Editing a nanobody against a DUF2057 domain-containing protein

The target is a DUF2057 domain-containing protein from Gammaproteobacteria.

Target sequence: MLFFIAPPSQAAQVSFSDELELLNVDGHSNNNIDSSLELSPGSHVLVVRYRDLFEGVNADDPSTWVKSQPLFLQLVIDSNQITLAPPQLDDVNAANSYLKQPYLTVTPDVGANKELILQPMTSVIANVLSAKD

Starting nanobody, numbered sequentially like the target: EVQLVESGGGVVQPGRSLRLSCAASGFKLDGYIMHWVRQAPGKGLEWIGWIMVDDLTDYNPSLKSLVTISRDDSTNTLYLQMNSLRAEDTAIYYCARQVILNFKFNLGYWGKGTLVTVSS

Backbone model:
């Protein structure tokens, strides 16, 4: 028996893991510290930053922050609820390697996970400036 | 209406410093991502850097050691500090406000620019 699955008709709940800081939503600065927001169906442009604190190897070693530059992503909302998270990163070396080509896993309430590439401004700016010409 | 007005350009000697201003009206700077971009004679547009919430900045790697972007929210003014100016820094300098156009990042509002001439 086939049935039609209607597209989302209302805002979806988007949640961010603790390692992610949401900086901008669709061109507007985000001053909200909440770990989630509602986004309408369709395409959105977000700016996030990864940051996490890793404990030292020995008990007396200092902890180390790993922080990214602000990172751009384009997100398509086609589910009622999604969660965005980086992969699990066990130490500073894994985190630094991850940040060479950062991505997020998008986990929807229904359907398969997806991966989204995160891009620094230097990766996208050439197209923006060429369109100006 | 959104307006951006750059100022502070002029003729300067190599090795000197210069601070450009961008006065914004019709919106609050701290709500948006702002950019500096320049165009040297006969060349394409070159991105300098951006500033966003909580004064987070990022820069073109080739210019990072030479420039600093800041803003004063009380006067709604964006700044570009340039140090150790060289002849190749001769250009028209623009500030621009980020927009989303066709669900993509773009620079939709621009000033008319201010000319900087570095002349020995």

All structures and binding effects described here are computed, not measured.

The first step is F105I in the binder's CDR3, and predicted affinity holds about level. The phenylalanine rests against target F72, M121 and V128, while isoleucine keeps F72 and trades the others for V45 and V124. Elsewhere, binder L107 gains target I125, binder P61 leaves target T122, and binder Y32 loses its backbone hydrogen bond to target S29. These changes may offset one another. The starting design remains the parent sequence.

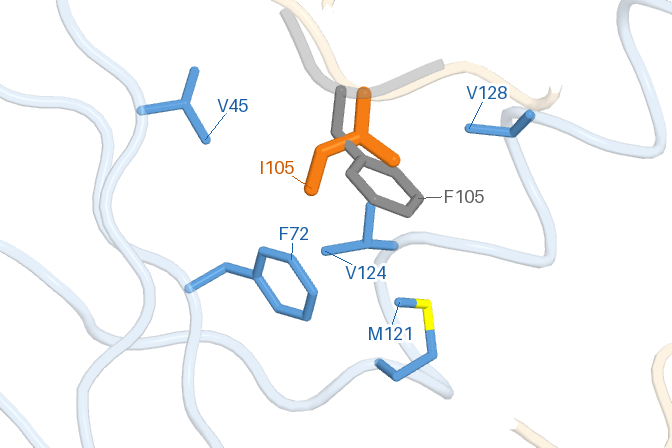
F105I is shown with the old side chain in gray, the new one in orange, and target V45, F72, M121, V124 and V128 in blue. In every panel, a dashed line is a polar contact in that particular model; the discussion ignores those that don't recur across predictions.

With D30K in CDR1, predicted affinity falls. The backbone of D30 hydrogen bonds to target S29, whereas lysine makes no lasting contact. Binder Y32 also loses its bond to S29, and binder P61 parts from target T122. Reversing the charge may unsettle the loop, and the edit is dropped.

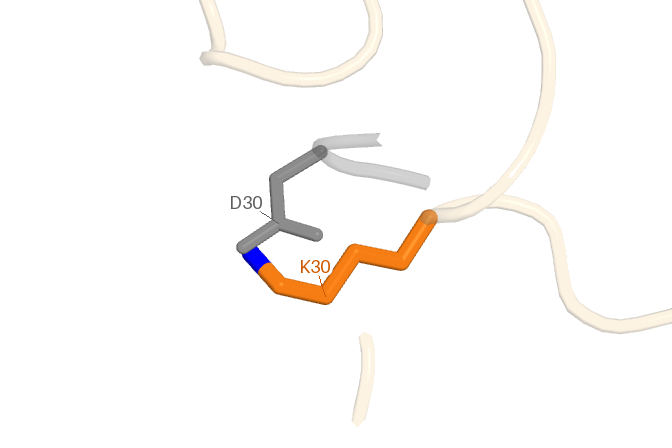
D30K is shown with no target residue near enough to draw.

Next comes M52Y in CDR2, and predicted affinity falls sharply. The flexible methionine lies against target L23, V47 and P70. With tyrosine, the binder cannot be placed reliably, so there are no new contacts to interpret. A rigid ring may be too bulky for this nonpolar patch. M52 stays.

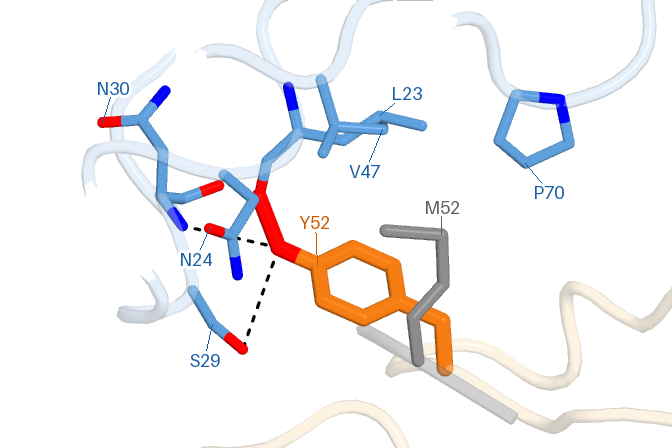
M52Y is shown among target L23, N24, S29, N30, V47 and P70.

G31D in CDR1 makes predicted affinity rise. Glycine and aspartate form the same hydrogen bonds from their backbone to target S29. Elsewhere, binder I100 gains target G27, and binder Y32 loses its bond to S29. These contacts do not clearly explain the gain, though replacing a flexible glycine may steady the loop. G31D joins the parent sequence.

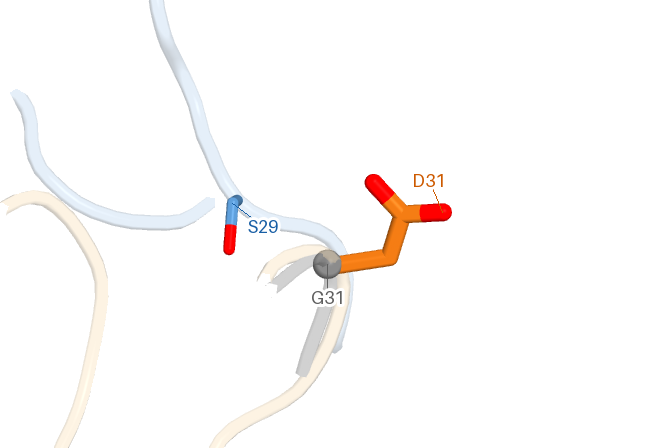
G31D is shown beside target S29.

The step to I100H in CDR3 brings a large fall in predicted affinity. Isoleucine touches target D26, G27 and V45, but histidine keeps only D26. Binder L56, F103 and W110 also lose target R49, S43 and L129, respectively. A polar ring probably fits poorly beside V45 and disturbs the wider interface, so I100 is retained.

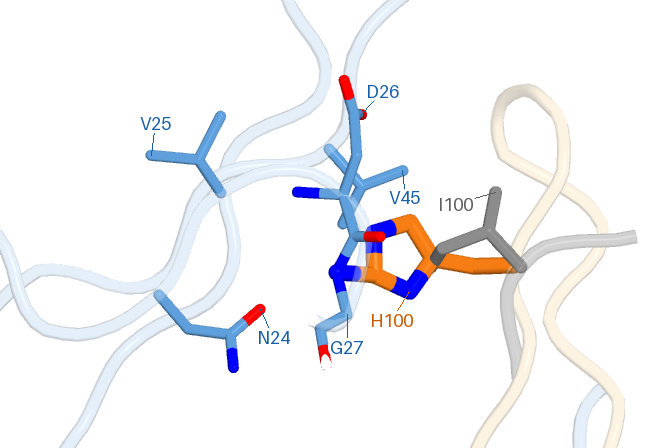
I100H is shown with target N24, V25, D26, G27 and V45.

After I33L in CDR1, predicted affinity falls. Leucine preserves the contact with target N24 and adds target F72, so lost contacts are not the explanation. Isoleucine branches nearer the backbone and may support the local shape better. An added contact does not guarantee a gain, and the parent sequence is unchanged.

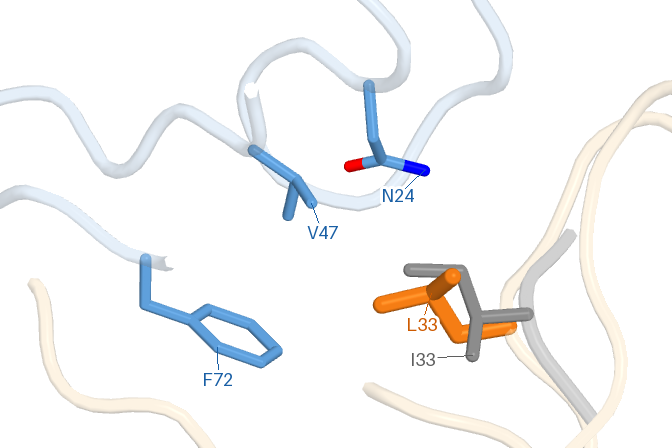
I33L is shown near target N24, V47 and F72.

D31H returns to an earlier CDR1 position, and predicted affinity falls steeply. The backbone hydrogen bonds to target S29 disappear, leaving histidine only grazing target G27, H28 and S29. Since glycine and aspartate both allow those bonds, the larger ring plausibly keeps the backbone from settling into place. D31 is kept.

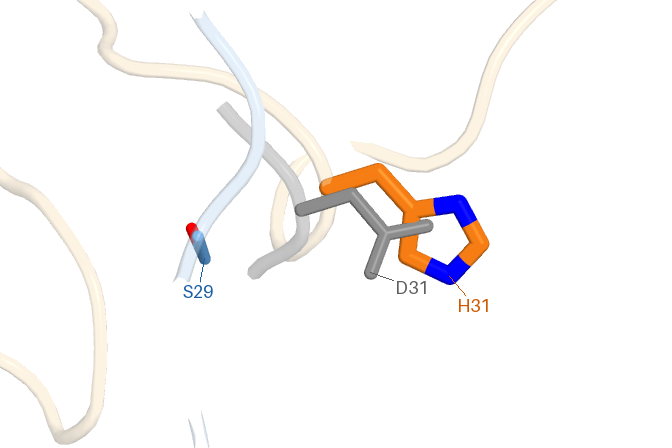
D31H is shown next to target S29.

For F103V in CDR3, predicted affinity falls. Both side chains lie against target S43, so the contacts offer no reason. Valine favors a narrower range of backbone shapes, which may not suit this loop. The edit is set aside.

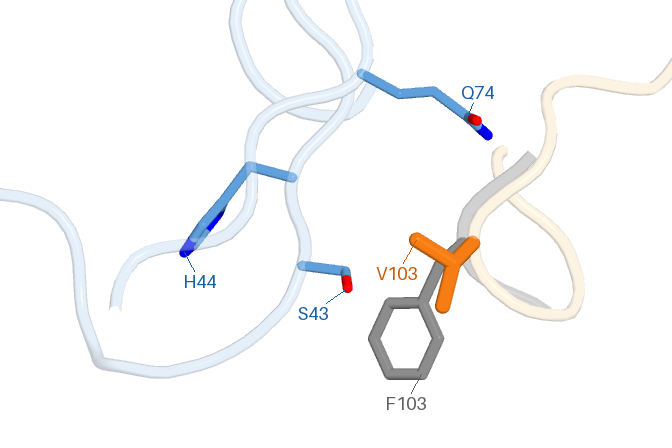
F103V is shown with target S43, H44 and Q74.

At the same position, F103G leaves predicted affinity about the same. Glycine gives up target S43 but makes a backbone hydrogen bond to target Q74. Because the whole side chain can go, the fall with valine is unlikely to reflect lost bulk alone, and backbone freedom may matter more. The parent sequence keeps F103.

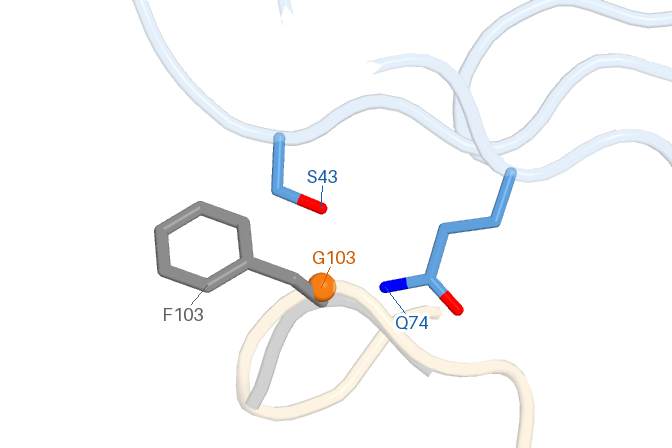
F103G is shown with target S43 and Q74.

With L107Y in CDR3, predicted affinity falls a long way. Leucine only brushes I125, V128 and L129 on a target helix, and the tyrosine variant yields no dependable model of the complex. A lightly touching position may still lack room for a large ring. L107 remains.

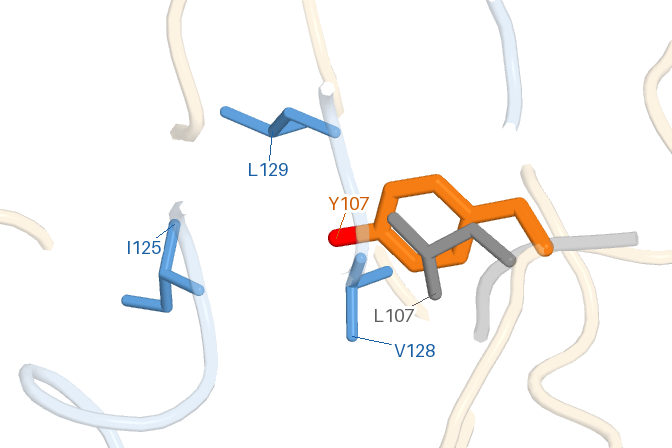
L107Y is shown alongside target I125, V128 and L129.

The next step is D54Y in CDR2, and predicted affinity rises. Aspartate has no persistent partner, whereas tyrosine leans on target L23 and hydrogen bonds to the backbone of target N30. Its ring and hydroxyl seem well matched to a nonpolar strand residue beside a polar loop. Binder W47 also gains target L129, while binder H35 and W47 lose target M121 and binder W50 loses target F72. The parent sequence now carries G31D/D54Y.

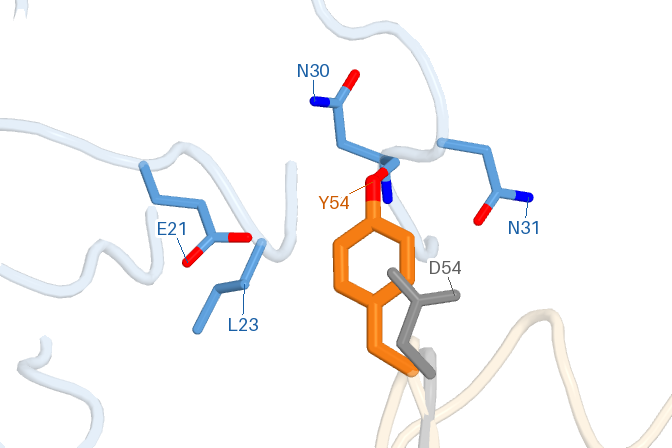
D54Y is shown among target E21, L23, N30 and N31.

Back in CDR1, D30S makes predicted affinity fall. Serine keeps the backbone hydrogen bond to target S29, leaving the result unexplained by contacts. Serine and lysine both remove a negative charge, so that charge, or aspartate's influence on loop shape, may be useful. D30 stays.

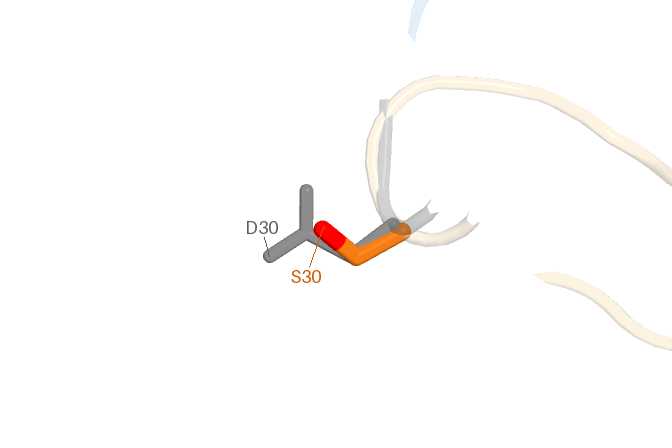
D30S is shown with no target residue within drawing range.

I100V in CDR3 has little effect on predicted affinity. The shorter valine loses target G27 but still meets target D26 and V45. Set beside the histidine result, this suggests that a branched nonpolar side chain reaching V45 matters more than the G27 contact. The edit is not carried forward.

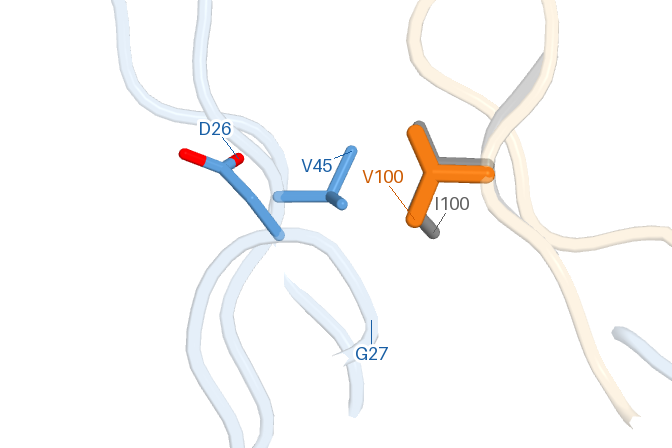
I100V is shown with target D26, G27 and V45.

Under N106F, also in CDR3, predicted affinity is essentially unchanged. Asparagine skims target V128, and phenylalanine only skims V128 and A131, although binder Y54 gains target E21. The added ring probably buries too little surface to help. N106 is retained.

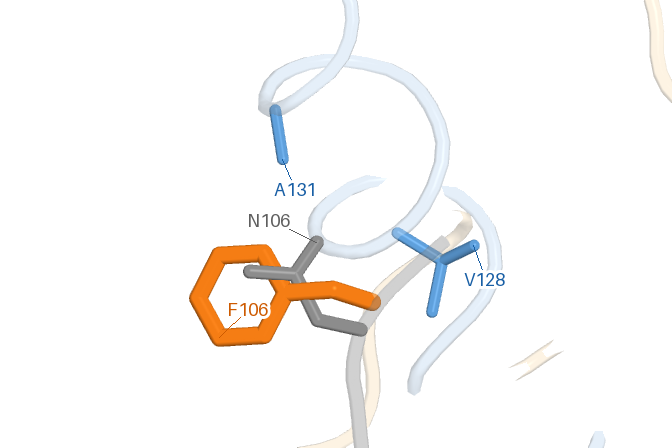
N106F is shown near target V128 and A131.

F105I is now tried on the G31D/D54Y parent sequence, and predicted affinity rises. Here phenylalanine contacts target V45, V47, F72, M121 and V124, and isoleucine keeps F72, M121 and V124. The smaller side chain may sit more comfortably between strand and helix, though the contacts alone do not show why. The same edit is neutral in the starting design, so its value appears to depend on the surrounding sequence. F105I is carried forward.

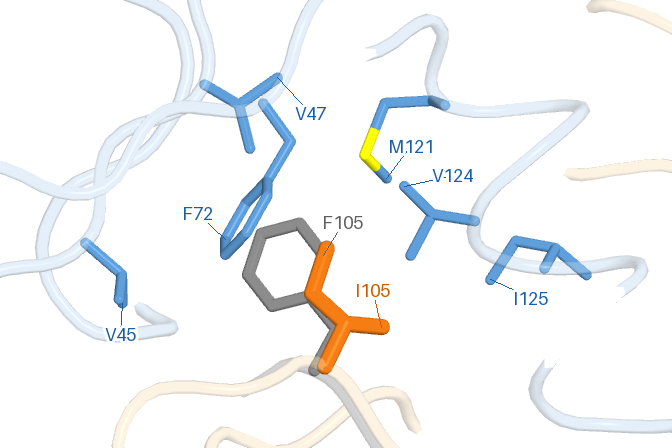
F105I is shown among target V45, V47, F72, M121, V124 and I125.

Following L107V in CDR3, predicted affinity falls. Leucine lightly touches target I125, V128, L129 and K132, and valine does likewise without reaching K132. With both the larger tyrosine and the smaller valine faring worse, leucine may be a well-sized spacer between loop and helix. It stays.

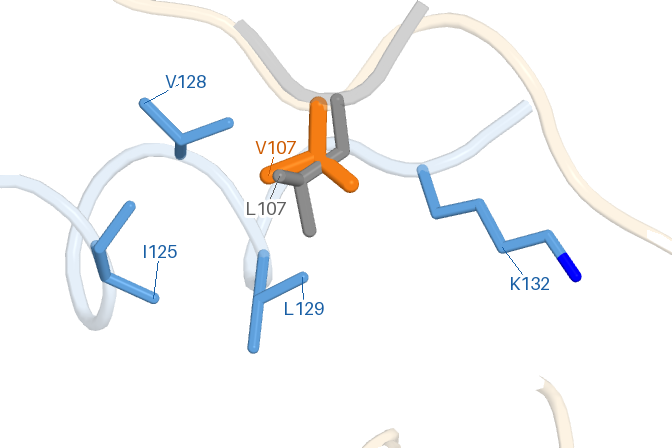
L107V is shown alongside target I125, V128, L129 and K132.

With V53Q in CDR2, predicted affinity falls. Valine nestles against target L23 and S29. Glutamine still touches S29 and hydrogen bonds to it and to the backbone of target L23 and N30, while binder Y54 gains a bond to target N31. However, the nonpolar contact with L23 goes, binder Y32 loses its bond to S29, and binder W50 leaves target T122 and I125. Polar groups must shed water to form such bonds, so the gains may not repay the losses. V53 is kept.

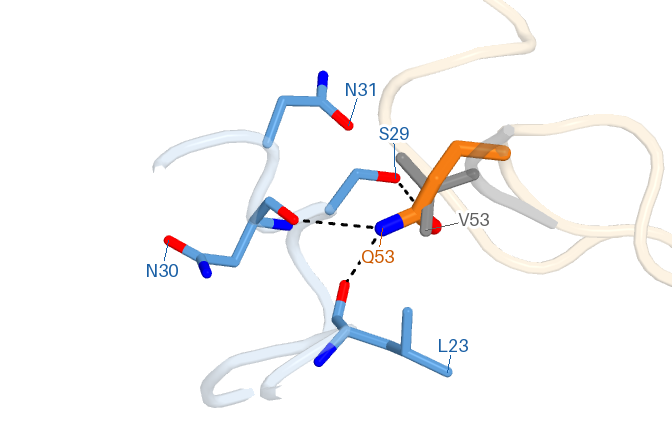
V53Q is shown with target L23, S29, N30 and N31.

The best design overall carries G31D/D54Y/F105I. Its predicted affinity is far above that of the start, and its interface is modelled with confidence.

Final sequence: EVQLVESGGGVVQPGRSLRLSCAASGFKLDDYIMHWVRQAPGKGLEWIGWIMVYDLTDYNPSLKSLVTISRDDSTNTLYLQMNSLRAEDTAIYYCARQVILNFKINLGYWGKGTLVTVSS

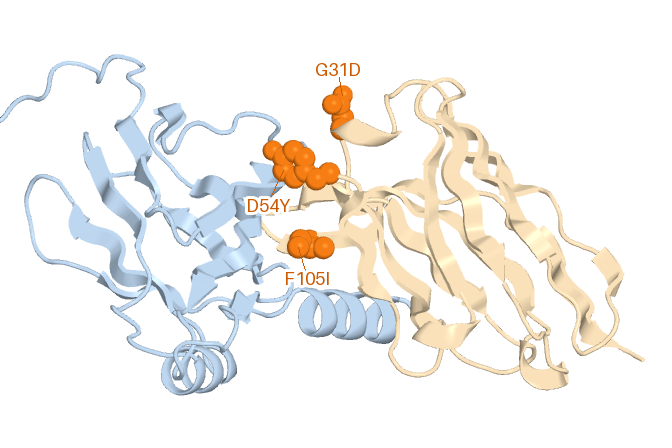
The whole final complex shows the target in pale blue, the binder in pale orange, and the G31D/D54Y/F105I side chains as orange spheres.

Against this target, the predictions favor a binder whose CDR1 backbone, at positions 30 to 32, hydrogen bonds to target S29. Aspartate is the preferred residue among those tried at 30 and 31, and isoleucine is preferred to leucine at 33. Around target L23, they favor flexible, nonpolar M52, compact V53, and Y54, which pairs ring contact with a hydrogen bond to the target backbone at N30.

In CDR3, the predictions favor aliphatic side chains: isoleucine or valine at 100 against target V45, isoleucine at 105 against target F72, M121 and V124 in the G31D/D54Y background, and leucine at 107 beside the helix. Binder V37, L45, W47, W50 and W110 also cover that helix, though no step tests them. Position 103 accepts phenylalanine or glycine, and 106 accepts asparagine or phenylalanine. The changes to avoid, as computed, are bulky rings at 31, 52, 100 and 107, loss of aspartate at 30, valine at 103 or 107, and trading the nonpolar contact at 53 for hydrogen bonds.